# Nanobody substitutions at the interface with a CoA-binding protein

Target, a CoA-binding protein from Actinomycetota: MEGWSPPTNEECEEILRAVRSVAIVGVSTNPGRPSNEVAQYLCENATNYEIYFVNPTTTEVLGQPCFPSLSDLPIVPDLVDVFRKLEDVPGVAQESVDVGAQVFWTQFDLWSPEAAKLVLGAGMKLVMDRCLKIEYARFF

Starting nanobody, numbered sequentially along the chain: EVQLVESGGGQVETGGSLRLSCQASGSFTNFDYFAWFRQRPGKEREFVATINLDGTRKTYGSSVKGRFTISRDNAKSTVYLQMNSLKPEDTAVYYCYAQWRKDVSWGQGTQVTVSS

Folding the sequences together gives this model.
């Protein structure tokens, strides 16, 4: 990605301290999946964040509803946290741009130059290939 | 604890209208958002509509957009769902949902039956 580098720890901390709402995209009902583990951790420990779930095929996770898409959320999330297949990541990036989110965050193994181009071109902040739970626990 | 109570369900003919109400009661009743979900016979619960605190953002599921309208009266801690042009496929139990910070609440549901 031209002109962009993965955030330093200090930059990542600044991002996390500015966020108030998080949409977790691709959250699973399966407690053995990373998306469920991260969702559970944030719901239990991130009292400074409003947590929303987005999944078109799942209706409820951890007692909260899943919305079918980012555009269905009752708010515009500050941060979009992505647990989708790599090939789906650019589509989620475009949805994040369309709703006006501020941070696009992909979990481990999700490195997408196409998504990066979309979100950086729209002036969003980008974090790729990092676990939101691990980074939150580091700074809070 | 906050409790949500739905009302206004019933039986109506195709093309008819109903208005559902959901009243919040308890220790804290000024929610960041309300939502309606429904569960059709043999289906999982599905998204119907949401409304944010000041009513400036409303969203609708694709199957109800243009026919249903969500609104809220914060002074009464009440959310409404106006359902127009009802179809047999709108037959479902309709559930109210509310969230404030980390506190979530589901209502018990109200039955809507649309006859041909």
């Amino acid at each position: 990605m031209e002109g962009w580098s993965p955030p330093t720890n200090e930059e990542c901390e600044e991002i996390l301290r500015a966020v108030r709402s998080v949409a977790i995209v691709g959250v699973s009902t399966n407690p053995g999946r990373p998306s469920n583990e991260v969702a559970q951790y944030l719901c239990e420990n991130a009292t400074n964040y409003e947590i929303y779930f987005v999944n078109p095929t799942t209706t409820e996770v951890l007692g909260q509803p899943c919305f079918p898409s980012l555009s269905d959320l009752p708010i515009v999330p500050d941060l979009v946290d992505v647990f989708r297949k790599l090939e789906d990541v650019p589509g989620v990036a475009q949805e994040s741009v369309d709703v006006g989110a501020q941070v696009f965050w992909t979990q481990f193994d999700l490195w997408s130059p196409e998504a990066a181009k979309l979100v950086l071109g729209a002036g969003m902040k980008l974090v790729m290939d990092r676990c939101l739970k691990i980074e939150y626990a580091r700074f809070f | 604890e906050v409790q949500l109570v739905e009302s206004g369900g019933g039986q109506v003919e195709t093309g008819g209208s109903l208005r559902l109400s959901c009243q919040a009661s308890g220790s804290f009743t000024n929610f960041d958002y309300f939502a309606w979900f429904r569960q059709r016979p043999g289906k999982e619960r599905e998204f119907v509509a949401t409304i944010n605190l000041d009513g400036t953002r409303k969203t609708y599921g694709s199957s109800v957009k243009g026919r249903f309208t969500i609104s809220r009266d914060n002074a009464k801690s009440t959310v409404y769902l106006q359902m127009n042009s009802l179809k047999p496929e709108d037959t479902a139990v309709y559930y109210c949902y509310a969230q404030w910070r980390k506190d979530v609440s589901w209502g018990q549901g109200t039955q809507v039956t649309v006859s041909s």

All structures are computed, and each change in binding reflects how a structure prediction model rates the interface, not a measurement.

## CDR2 and its neighbouring loops

The first design changes the binder's Arg57 to Glu and Val104 to Tyr, and is predicted to weaken binding sharply. No reliable complex emerges. In the starting design, Arg57 of CDR2 hydrogen-bonds to the backbone of target Ser71 and Leu73 and lies against Pro74 and Ile75, while Val104 of CDR3 only grazes target Gly63 and Gln64. Glutamate cannot donate hydrogen bonds to backbone carbonyls, which may explain the loss.

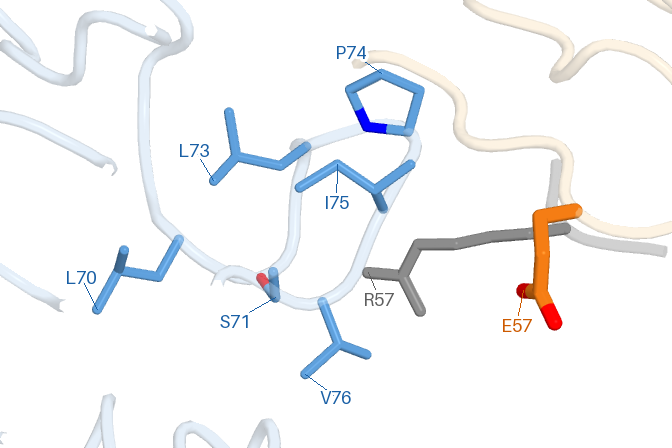
Arg57 to Glu near target Ser71, Leu73, Pro74 and Ile75, with the old side chain gray, the new one orange and target residues blue. Each close-up shows one of several predicted models, with close polar atoms joined by dashes; some don't hold up in repeat predictions, and the text doesn't count them.

With Tyr33 to Ile and Asn52 to Phe in the starting nanobody, predicted affinity decreases greatly, and the complex cannot be placed with confidence. Tyr33 of CDR1 normally rests against target Tyr52, Phe67 and Pro74, and Asn52 of CDR2 just reaches Pro74. Isoleucine may be too short to span this hydrophobic patch, and phenylalanine could crowd its edge.

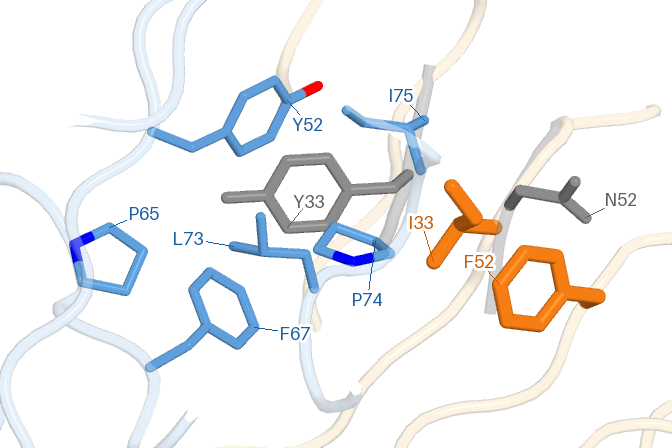
Tyr33 to Ile and Asn52 to Phe near target Tyr52, Phe67 and Pro74.

Changing Thr56 to Gly in CDR2 and Asp103 to Arg in CDR3 is predicted to strengthen binding, and this becomes the best design so far. Neither position touches the target consistently before or after, so the contacts do not explain the gain. Loop flexibility or a more positive charge near an acidic target could contribute.

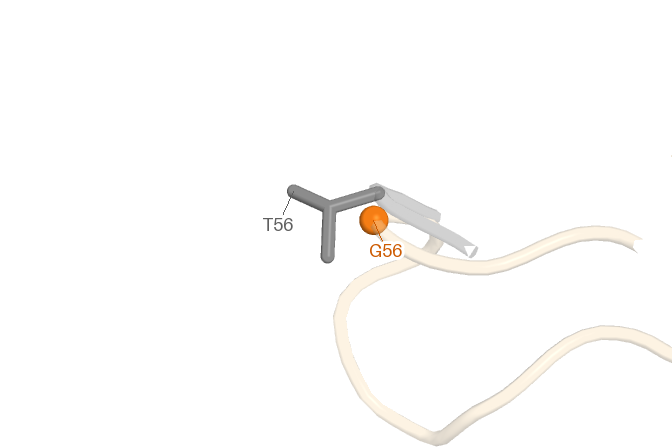
Thr56 to Gly, with no target residue close enough to be drawn.

The next design adds Arg57 to Ile and Thr59 to Lys, both in CDR2, and the modelled interaction gets weaker. Ile57 keeps only the contact with target Pro74, losing Ile75 and both backbone hydrogen bonds. Lys59 still touches target Asp72, but its hydrogen bond goes to the backbone of Ser71 instead of Asp72. That bond apparently cannot replace what arginine supplies.

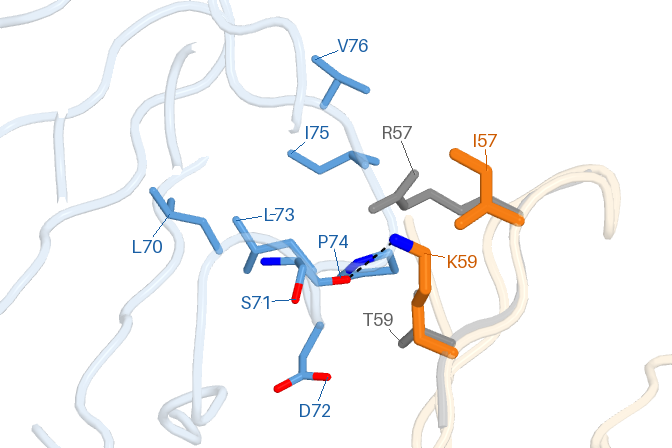
Arg57 to Ile and Thr59 to Lys along target Ser71 to Ile75.

## The interface rim and the surface around target Pro74

Asp32 to Asn in CDR1, together with Val104 to Phe, increases predicted affinity and gives the new best design so far. Asp32 sits near the like charge of target Glu50, whereas neutral Asn32 merely brushes Glu50 and Tyr52. Phe104 settles against target Gly63 and Gln64, which valine hardly reaches. Reduced repulsion and fuller packing are both plausible causes.

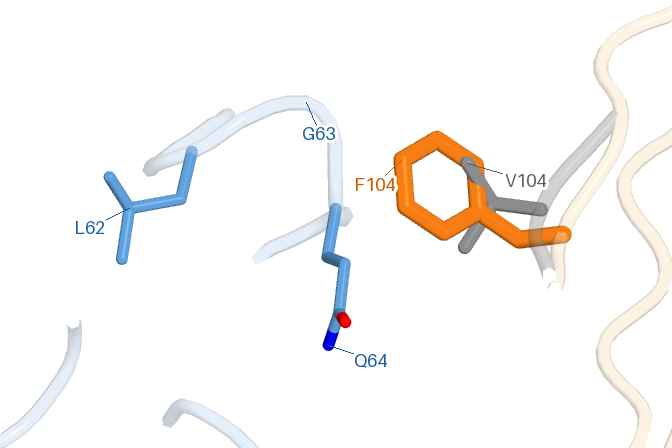
Val104 to Phe beside target Leu62, Gly63 and Gln64.

A design carrying Asn52 to Phe and Thr59 to Arg is expected to be a much weaker binder than the best design so far. It has no dependable docked structure. The original side chains are compact, Asn52 skimming target Pro74 and Thr59 bonding to the backbone of target Asp72, so the larger replacements may not fit.

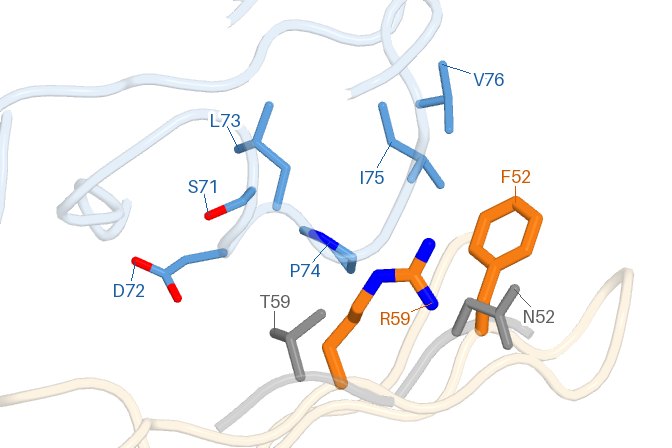
Thr59 to Arg and Asn52 to Phe near target Asp72 and Pro74.

Returning Asn32 to Asp while changing Lys102 to Gly is predicted to weaken binding. Asp32 again faces the negative charge of target Glu50. In CDR3, Lys102 hydrogen-bonds to the backbone of target Ala46 and Tyr49 and leans on Thr47, and glycine keeps none of this. New hydrogen bonds from binder Glu44 and Arg45 to target Thr59 seem not to compensate.

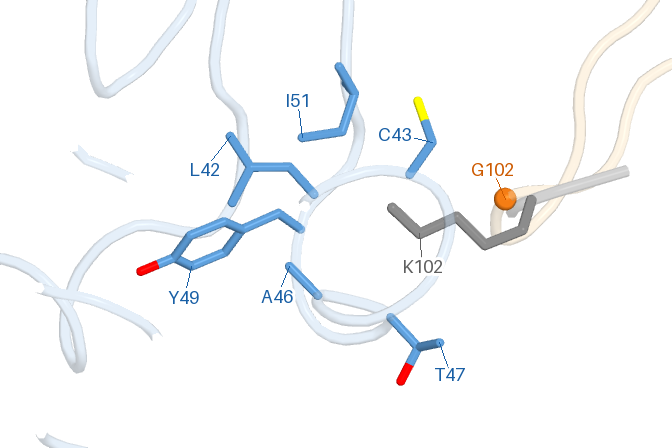
Lys102 to Gly near target Ala46, Thr47 and Tyr49.

When Tyr33 to Ala accompanies Arg57 to Tyr, the modelled interaction gets far weaker. Ala33 still meets target Tyr52 and Pro74 but misses Phe67, and Tyr57 retains only the bond to the target's Ser71 backbone. Binder Thr50 also loses Phe67, and binder Thr59 and Lys102 each lose a hydrogen bond. Although contacts form elsewhere, the central packing appears loosened.

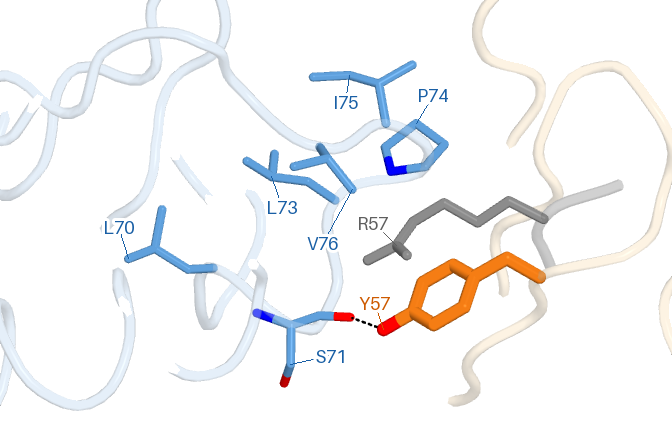
Arg57 to Tyr near target Ser71, Leu73, Pro74 and Ile75.

Predicted affinity drops steeply with Thr50 to Met in CDR2 and Lys102 to Trp. Met50 touches target Phe67 and Pro74 just as threonine does, but binder Arg57 loses Ile75. Trp102 stays against target Thr47 without lysine's backbone hydrogen bonds. Binder Glu44 and Arg45 again bond to target Thr59, yet the lost anchor or added central bulk probably matters more.

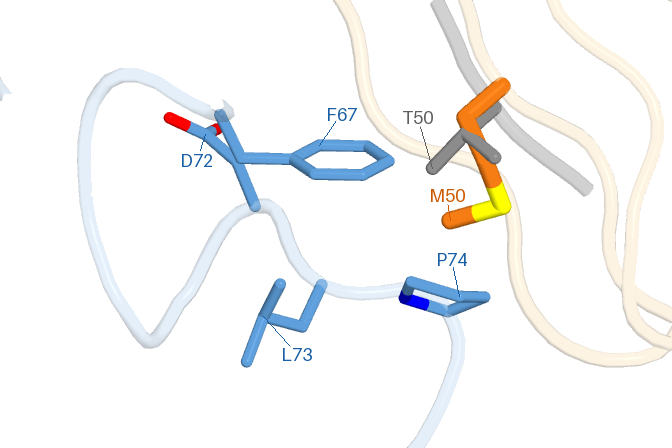
Thr50 to Met near target Phe67 and Pro74.

Asn32 to His with Phe104 to Trp leaves predicted affinity about the same, and the best design so far is retained. His32 contacts target Ile75, Trp104 covers Gly63 and Gln64 as phenylalanine does, and binder Gln99 gains a hydrogen bond to Gln64. These positions seem to allow some variation, although opposing effects could cancel.

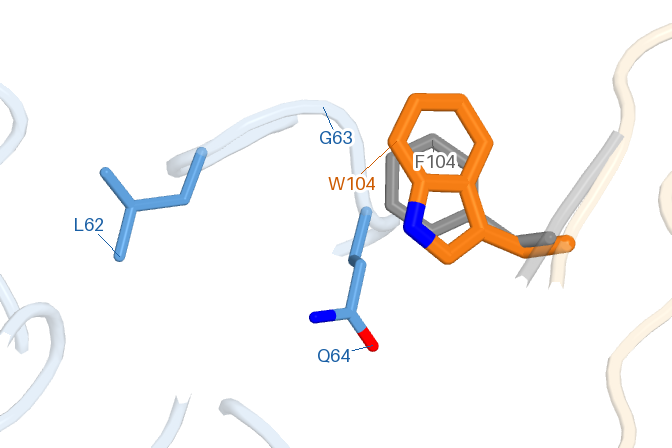
Phe104 to Trp beside target Leu62, Gly63 and Gln64.

## The patch at target Phe67

Combining Tyr33 to Arg with Arg57 to Ile is predicted to weaken binding severely, and no credible arrangement of the chains is found. The first substitution puts a charge where a ring meets target Tyr52, Phe67 and Pro74. The second removes the group that bonds to the backbone of target Ser71 and Leu73. Either could destabilize the complex.

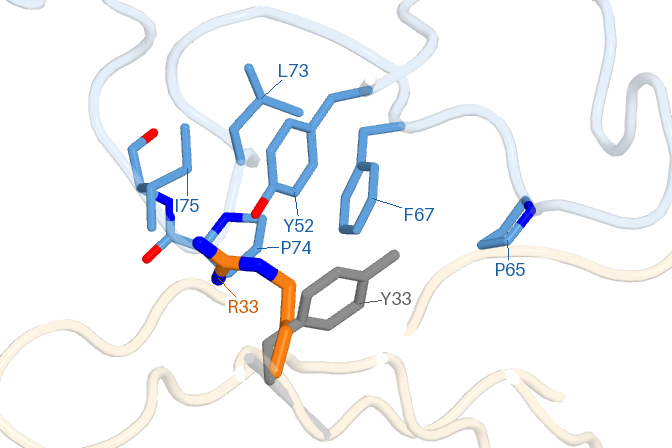
Tyr33 to Arg, laid onto the earlier design's pose, near target Tyr52, Phe67 and Pro74.

The design with Asn32 to Val and Thr50 to Trp is expected to be a far weaker binder. Its placement on the target is uncertain. Asn32 makes only glancing contact, but Thr50 already lies against target Phe67 and Pro74, so a lack of room for tryptophan is the likelier explanation.

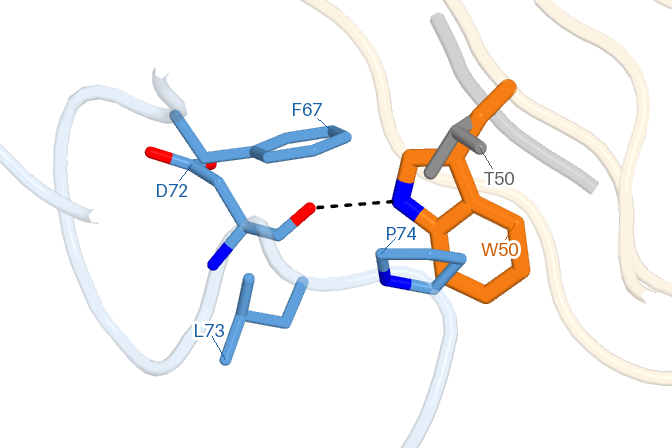
Thr50 to Trp near target Phe67, Leu73 and Pro74.

Tyr33 to Ile paired with Thr50 to His brings a large decrease in predicted affinity, again without a trustworthy complex. Both original residues touch target Phe67 and Pro74. Removing one ring and introducing a polar one beside it probably spoils their shared fit.

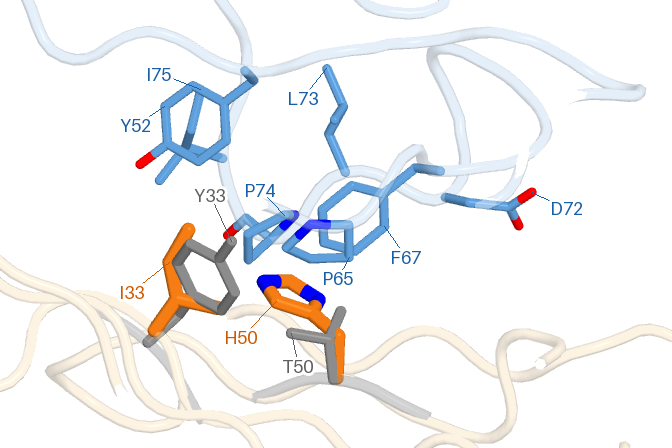
Tyr33 to Ile and Thr50 to His, laid onto the earlier design's pose, near target Tyr52, Phe67 and Pro74.

The modelled interaction also gets much weaker with Thr50 to Leu and Thr59 to Pro. Leu50 keeps target Phe67 and Pro74, while Pro59 touches target Asp72 without threonine's hydrogen bond. Binder Asn52 and Arg57 even gain bonds to the Pro74 backbone, so the contacts account poorly for so large a loss. Leucine's bulk or proline's rigid backbone may strain CDR2.

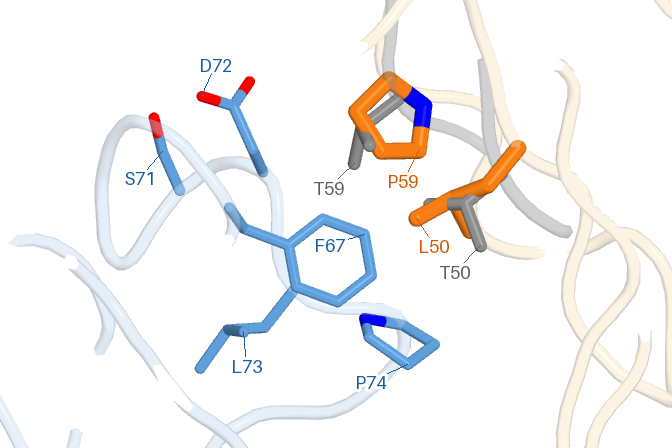
Thr50 to Leu and Thr59 to Pro near target Phe67, Asp72 and Pro74.

## Contacts near target Gln64, Pro65 and Asp72

Thr59 to Ala with Tyr97 to Ser in CDR3 is predicted to strengthen binding, making this the best design so far. Ala59 touches target Asp72 without a hydrogen bond, and Ser97 largely gives up tyrosine's contact with target Pro65. Binder Ala35 now meets target Phe67, and framework Phe37 and Arg45 engage target Thr59. Meanwhile, binder Arg57 loses its bond to Ser71, Lys102 its bond to Ala46, and Phe104 its contact with Gly63. The smaller side chains may let the nanobody reseat more favorably.

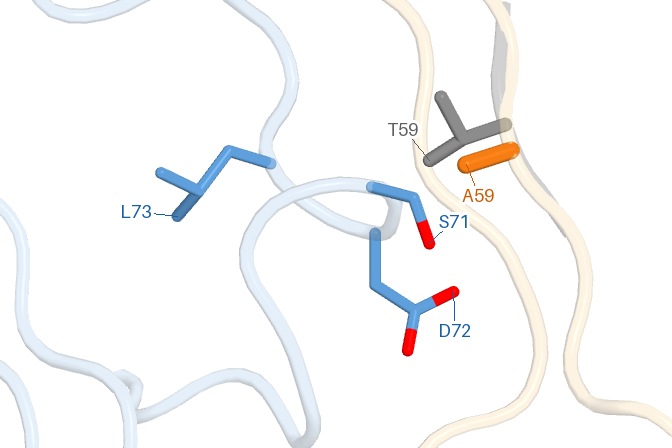
Thr59 to Ala near target Ser71, Asp72 and Leu73.

On this background, Arg57 to Gly and Phe104 to Tyr decrease predicted affinity. Tyr104 preserves the packing against target Gln64 and Pro65 and adds a hydrogen bond to Gln64, while binder Asn52 gains one to the Pro74 backbone. Gly57, however, loses target Leu73 and Ile75 and scarcely reaches Pro74, which probably outweighs those gains.

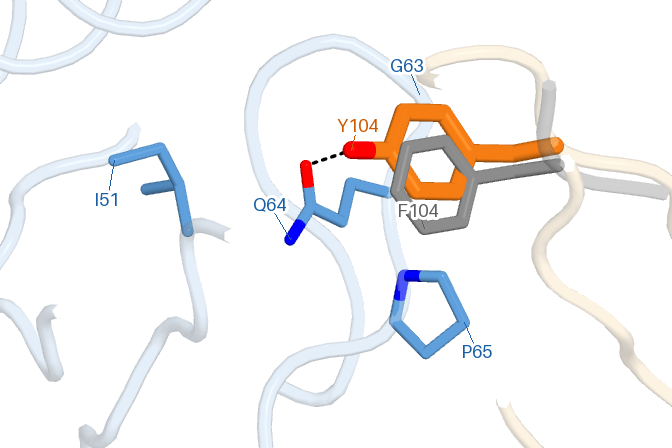
Phe104 to Tyr near target Gly63, Gln64 and Pro65.

Arg57 to Met with Phe104 to Glu is expected to give a much weaker binder, and no convincing complex forms. Methionine approaches arginine's length but cannot donate its hydrogen bond to the target's Leu73 backbone. Glutamate replaces the ring against target Gln64 and Pro65 with a charge probably ill suited to that surface.

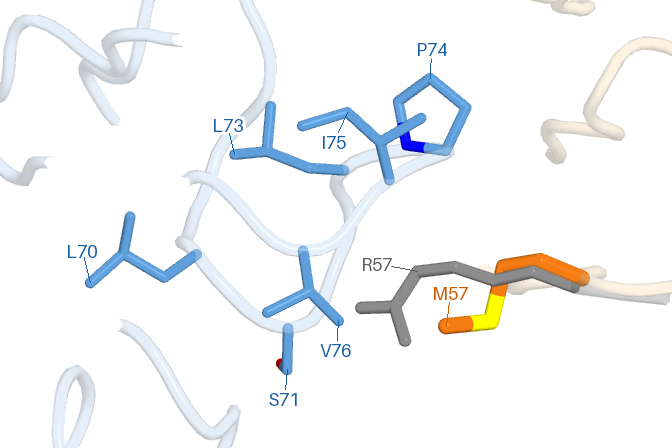
Arg57 to Met, laid onto the earlier design's pose, near target Leu73, Pro74 and Ile75.

## The complete interface

The best design overall carries Asp32 to Asn, Thr56 to Gly, Thr59 to Ala, Tyr97 to Ser, Asp103 to Arg and Val104 to Phe. It is predicted to bind far more strongly than the starting nanobody, with a confidently modelled interface.

Final sequence: EVQLVESGGGQVETGGSLRLSCQASGSFTNFNYFAWFRQRPGKEREFVATINLDGGRKAYGSSVKGRFTISRDNAKSTVYLQMNSLKPEDTAVYYCSAQWRKRFSWGQGTQVTVSS

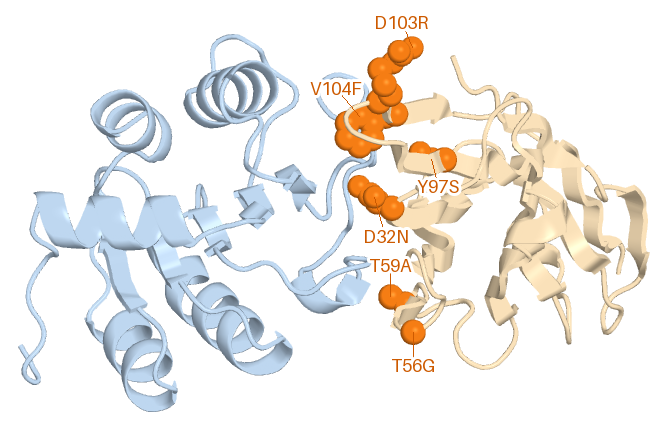
The final complex, with the target pale blue, the binder pale orange and side chains that differ from the start as orange spheres.

Because substitutions come in pairs, preferences at single positions are inferences. The predictions favor covering the target's Tyr52, Phe67 and Pro74 with an aromatic ring at binder position 33 and a compact threonine at 50. They also favor side chains that donate hydrogen bonds to target backbone: Arg57 at Leu73, where it also lies along Pro74 and Ile75, and Lys102 at Tyr49. Every design replacing one of these four binder residues has lower predicted affinity.

The binder's framework, never substituted, supplies further contacts. Phe37 and Trp106 meet target Pro65, Phe47 covers target Phe67, Pro68 and Asp72, and Arg45 forms a salt bridge with target Glu60. Around these, the predictions favor a neutral binder residue at 32, an aromatic one at 104, and small side chains at 59 and 97 together. They disfavor an acid facing target Glu50, added bulk at binder positions 50, 52 and 59, and loss of the ring at 33 or the arginine at 57.